A minibinder against a DUF5655 domain-containing protein

The target was a DUF5655 domain-containing protein from Actinomycetes, or possibly one domain of it. Its binding site lay mainly across β-strands, with a helix and loops alongside, and mixed aromatic and aliphatic side chains with charged ones.

Target sequence: MQEPAGPEDLLRGFPDSLAIYREVKQAVDEIGEASVRTAKSQVAFRRRRGFAYVWRPGQYVASDVPLVLSLALPHEIHSERFKEVVHPSPGAWMHHLELRGPRGVDEEVRGWLAEAWAAAG

Starting binder, 91 residues: MSEKELKEKLKKLYKKLLEAVKKNENLKHKETNLKYMREAIKKIEKGEFEETDLPPAEFALMEVAREGKDDEEIKEVVKEMLKVIGELMAL

The binder engaged the site chiefly through its third helix. In each round, substitutions were made in the template, meaning the best design so far. All structures and binding outcomes here are predictions, with no experimental measurements behind them.

1. Pro56Phe was predicted to weaken affinity greatly. In the template, this third-helix proline nestled against target Gln42, Trp55 and Tyr60, whereas the variant had no reliable bound arrangement. A space suited to the compact proline ring probably could not admit a phenyl group. Proline stayed.

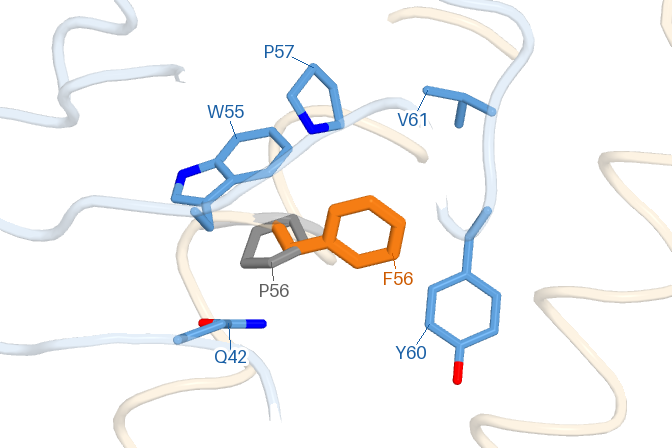
Pro56Phe beside target Gln42, Trp55 and Tyr60, with the old side chain gray, the new one orange and target residues blue. The close-ups each come from a single predicted structure, whose polar contacts are dashed; only those that persist from model to model count as bonds in the text.

2. Introduced into the third helix, Leu54Glu + Pro55Arg severely compromised predicted affinity. Binder Leu54 had made no steady target contact, but Pro55 had rested on target Tyr53, Trp55 and Ser70. The variant could not be placed with confidence and was dropped. A long, charged arginine may have crowded that aromatic patch, although neither substitution was tested alone.

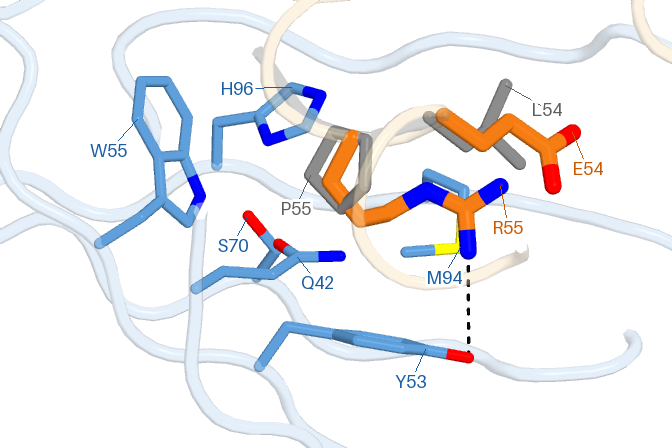
Leu54Glu + Pro55Arg, with target Tyr53, Trp55 and Ser70.

3. With Glu51Met + Leu54Tyr, the modelled binder held the target far less firmly. Binder Glu51 had lain against target Arg46 and Tyr53, forming a salt bridge to the former and a hydrogen bond to the latter. Methionine lacks the carboxylate for this, which may explain why no dependable complex emerged, though the new tyrosine could also have contributed. The template stood.

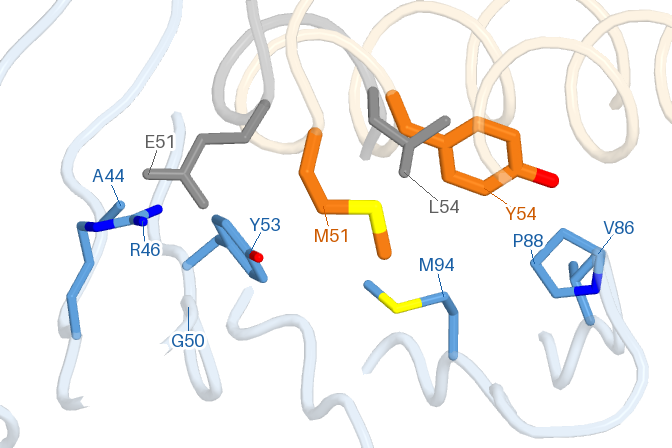
Glu51Met + Leu54Tyr, with target Arg46, Tyr53 and Met94.

4. The Glu51His + Phe59Tyr variant was predicted to bind far worse. It removed the same carboxylate and added a hydroxyl to binder Phe59, a third-helix ring lodged among target Trp55, Val61, Lys83, Glu84 and His96. Its bound geometry was too uncertain to separate these effects, and it was set aside.

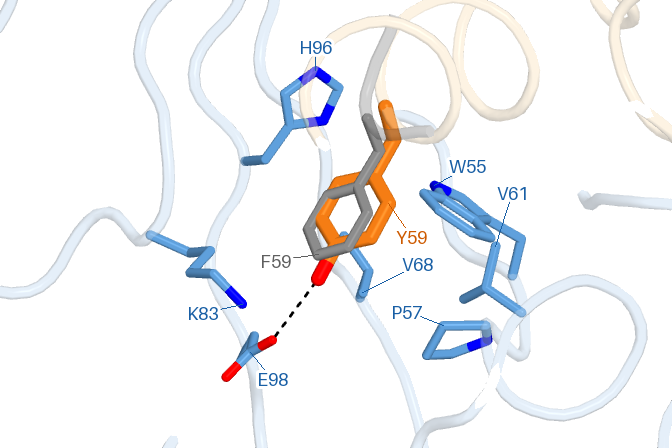
Phe59Tyr among target Trp55, Val61, Lys83 and His96.

5. Given Phe59Lys, the binder was expected to bind worse. Lysine still lay along target Trp55 and His96 and formed salt bridges with Glu84 and Glu98, but it lost target Val61, and binder Glu63 lost its bridge to target Lys83. The new ion pairs apparently did not repay the loss of aromatic packing, so phenylalanine remained.

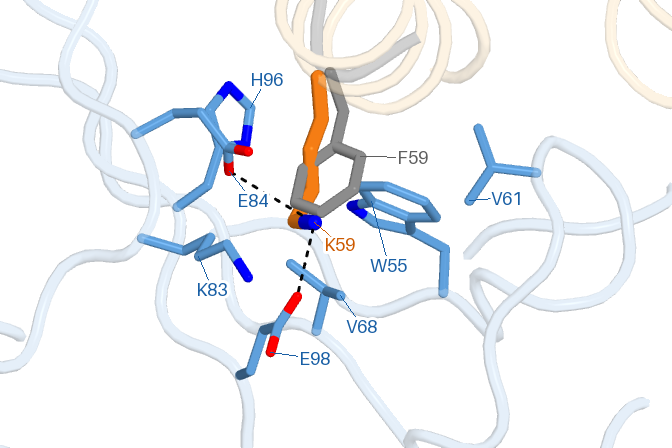
Phe59Lys with target Trp55, Glu84 and Glu98.

6. Phe59Asn lowered predicted affinity. Of the target residues that had surrounded the ring, the short, polar asparagine reached only Trp55. This suggested that the pocket needed filling with a large nonpolar group. The template was unchanged.

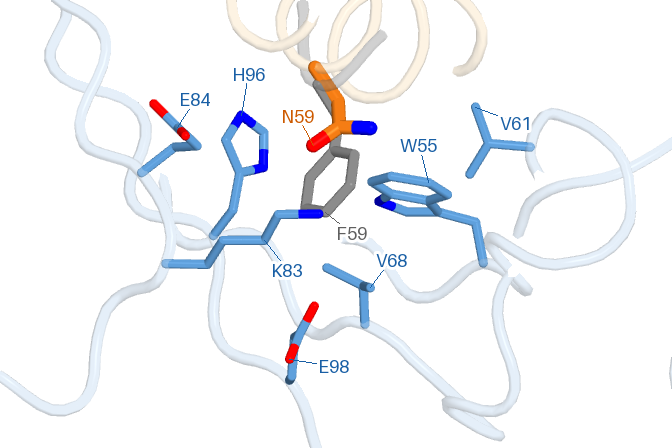
Phe59Asn with target Trp55, Val61 and His96.

7. Introducing Thr52Ser gave a reduced computed affinity. Threonine, early in the third helix, had fitted against target Ala39 and Gln42 and hydrogen-bonded to Gln42, whereas serine merely grazed them. Both carry a hydroxyl, so threonine's methyl group probably supplied packing and oriented the bond. Threonine was kept.

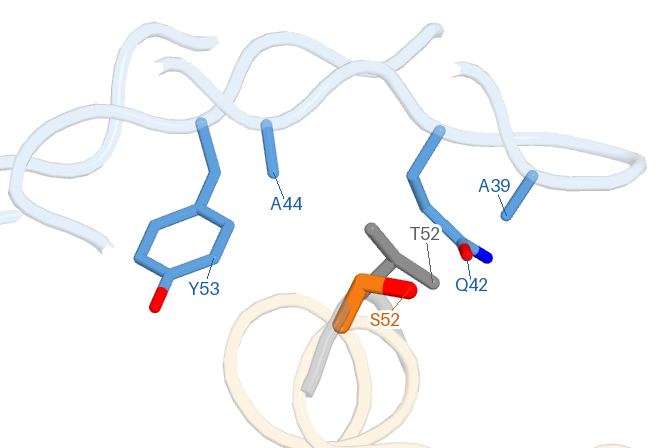
Thr52Ser beside target Ala39 and Gln42.

8. With Glu51Phe + Arg66Trp, the binder's predicted hold was much weaker. Binder Arg66 had paired with target Glu84 and hydrogen-bonded to the backbone of target Lys83. Aromatic rings thus replaced salt-bridging residues at both ends of the third helix, and no trustworthy complex resulted. Either loss could have been responsible, and neither substitution was retained.

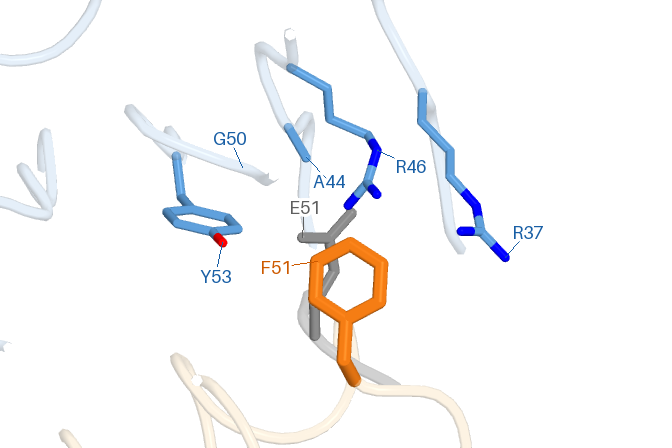
Glu51Phe near target Arg37, Arg46 and Tyr53.

9. The Glu63Ala variant bound about equally well in the prediction. This third-helix glutamate had bridged to target Lys83 while sitting near the like charge of target Glu84. Alanine only brushed target Val61 and Glu84, so the lost attraction and relieved repulsion may have cancelled. The template kept glutamate.

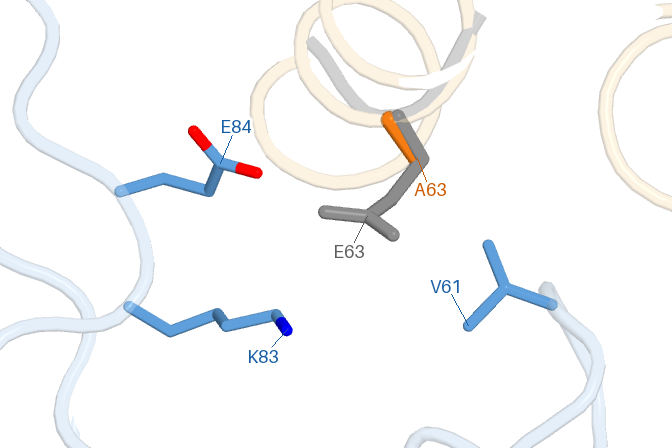
Glu63Ala with target Val61, Lys83 and Glu84.

10. Given Lys83Ile in its own fourth helix, the binder was expected to bind much as before. Old and new side chains both scarcely reached target Pro88, consistent with a peripheral position. The substitution was not carried forward.

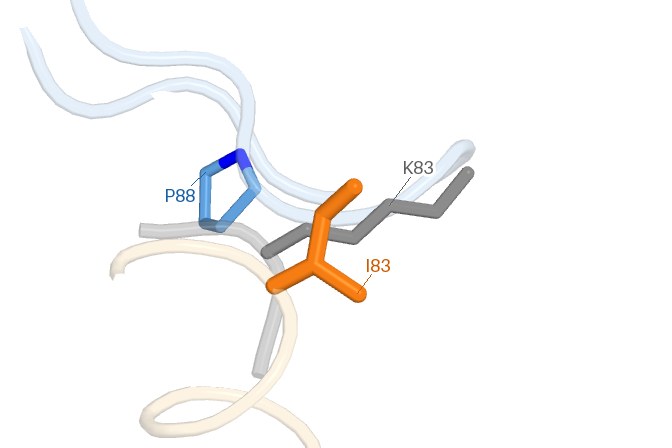
Binder Lys83Ile near target Pro88.

11. Pro55Met + Arg66His sharply weakened predicted affinity. Methionine kept target Tyr53 but exchanged Trp55 and Ser70 for Met94 and His96, while histidine lost arginine's bonds to target Lys83 and Glu84. Binder Thr52 also lost its hydrogen bond to target Gln42, and binder Pro56 its packing there, suggesting that the pair had unseated the helix. Both substitutions were discarded.

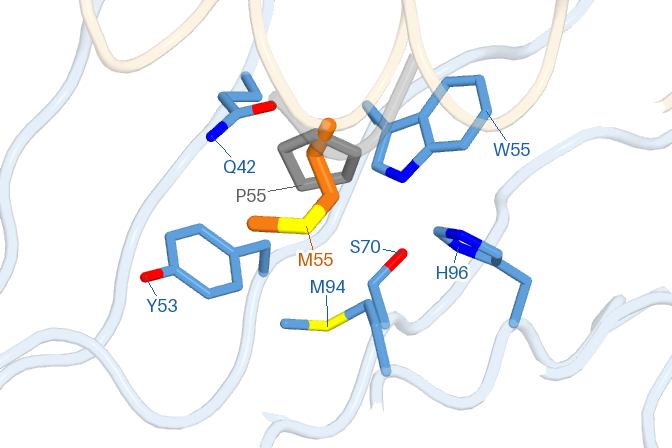
Pro55Met with target Tyr53, Trp55, Met94 and His96.

12. Introduced into the third helix, Met62Ser improved computed affinity. Methionine had leaned on target Glu84 and Val86, while serine stayed against Glu84 and hydrogen-bonded to it. That bond, or simply the reduced bulk, may have outweighed the losses, which included the bond from binder Arg66 to the target backbone. This variant became the template.

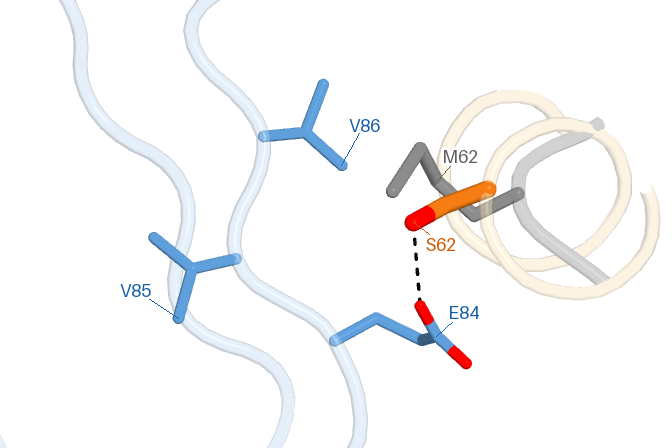
Met62Ser beside target Glu84, Val85 and Val86.

13. With Ser62Ala + Met89Trp, the modelled binder held the target more firmly. Alanine still met target Glu84, without the hydrogen bond, hinting that smallness mattered more than polarity. In the fourth helix, where methionine had lacked a steady partner, the broad tryptophan ring reached target Tyr53 and Met94. This added packing plausibly helped, though its share was not isolated. Both substitutions entered the template.

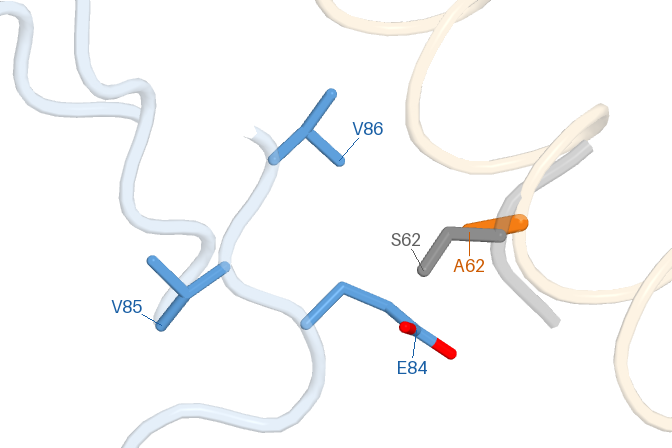
Ser62Ala beside target Glu84, Val85 and Val86.

14. The Glu76Lys variant was predicted to bind about equally well. Neither side chain at this fourth-helix position had lasting contact with the target, which probably explained why reversing the charge mattered little. The template stayed as it was.

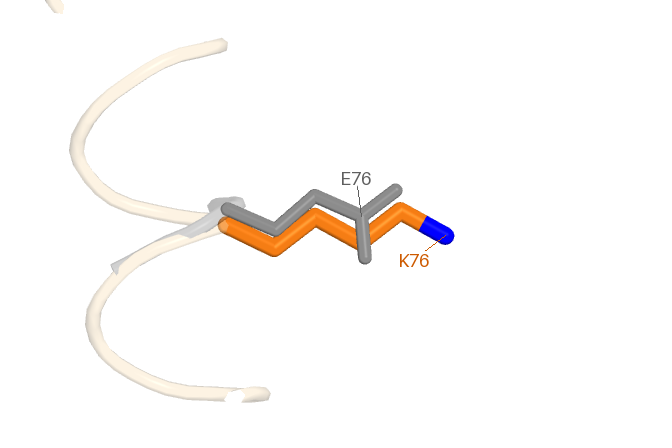
Glu76Lys, with no target residue near enough to be drawn.

15. Given Phe59Tyr + Trp89Glu, the binder was expected to bind worse. Tyrosine remained in the pocket and hydrogen-bonded to target Glu98, but glutamate gave up tryptophan's packing on target Tyr53 and Met94. That loss was a plausible cause, as was the cost of burying a hydroxyl. The pair was not adopted.

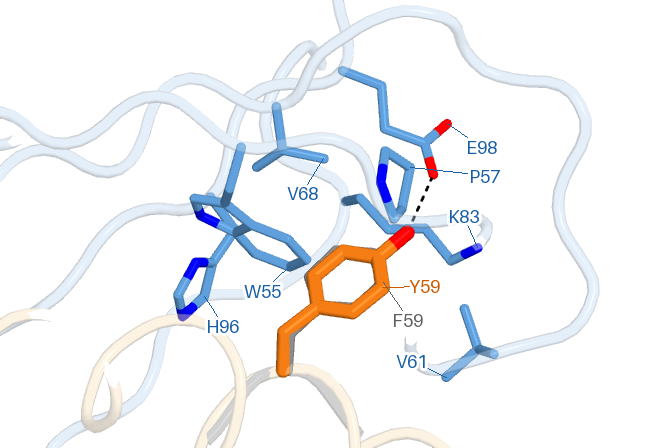
Phe59Tyr with target Trp55, His96 and Glu98.

16. Asn33His + Leu82Phe improved predicted affinity. Binder position 33, in the second helix, had no steady target contact before or after, and position 82, in the fourth, lay against target Val86 in both designs. Phenylalanine may have covered the valine more fully, but the contacts did not explain the gain. Both substitutions were kept.

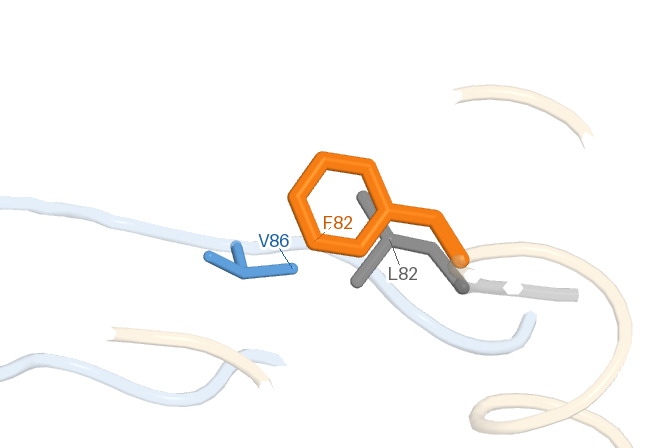
Leu82Phe beside target Val86.

The best design carried Asn33His + Met62Ala + Leu82Phe + Met89Trp and was predicted to bind far better than the starting binder.

Final sequence: MSEKELKEKLKKLYKKLLEAVKKNENLKHKETHLKYMREAIKKIEKGEFEETDLPPAEFALAEVAREGKDDEEIKEVVKEMFKVIGELWAL

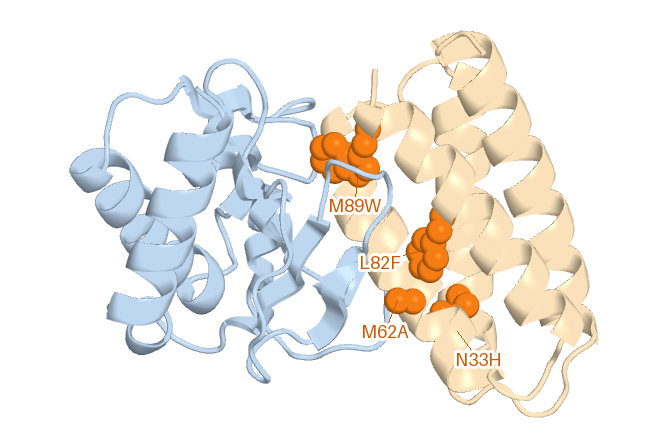
The whole final complex, with the target pale blue, the binder pale orange and side chains that differ from the start as orange spheres.

The predictions favored a third helix with compact prolines at 55 and 56 against the target's aromatic patch, Thr52 bonded to target Gln42, and Phe59 filling the pocket by target Trp55 and His96. Binder Glu51 and Arg66 flanked this core with salt bridges to target Arg46 and Glu84, although they, like binder Pro55, were changed only in paired substitutions. Binder Tyr36, Glu50 and Glu58 also kept their contacts but went untested.

Predicted gains came with a small residue at binder position 62 and, within pairs, aromatic rings at 82 and 89 facing target Val86, Tyr53 and Met94. The predictions argued against enlarging either proline, trimming Thr52, placing lysine or asparagine at 59 and, less certainly, removing the flanking charges or putting an acid at 89.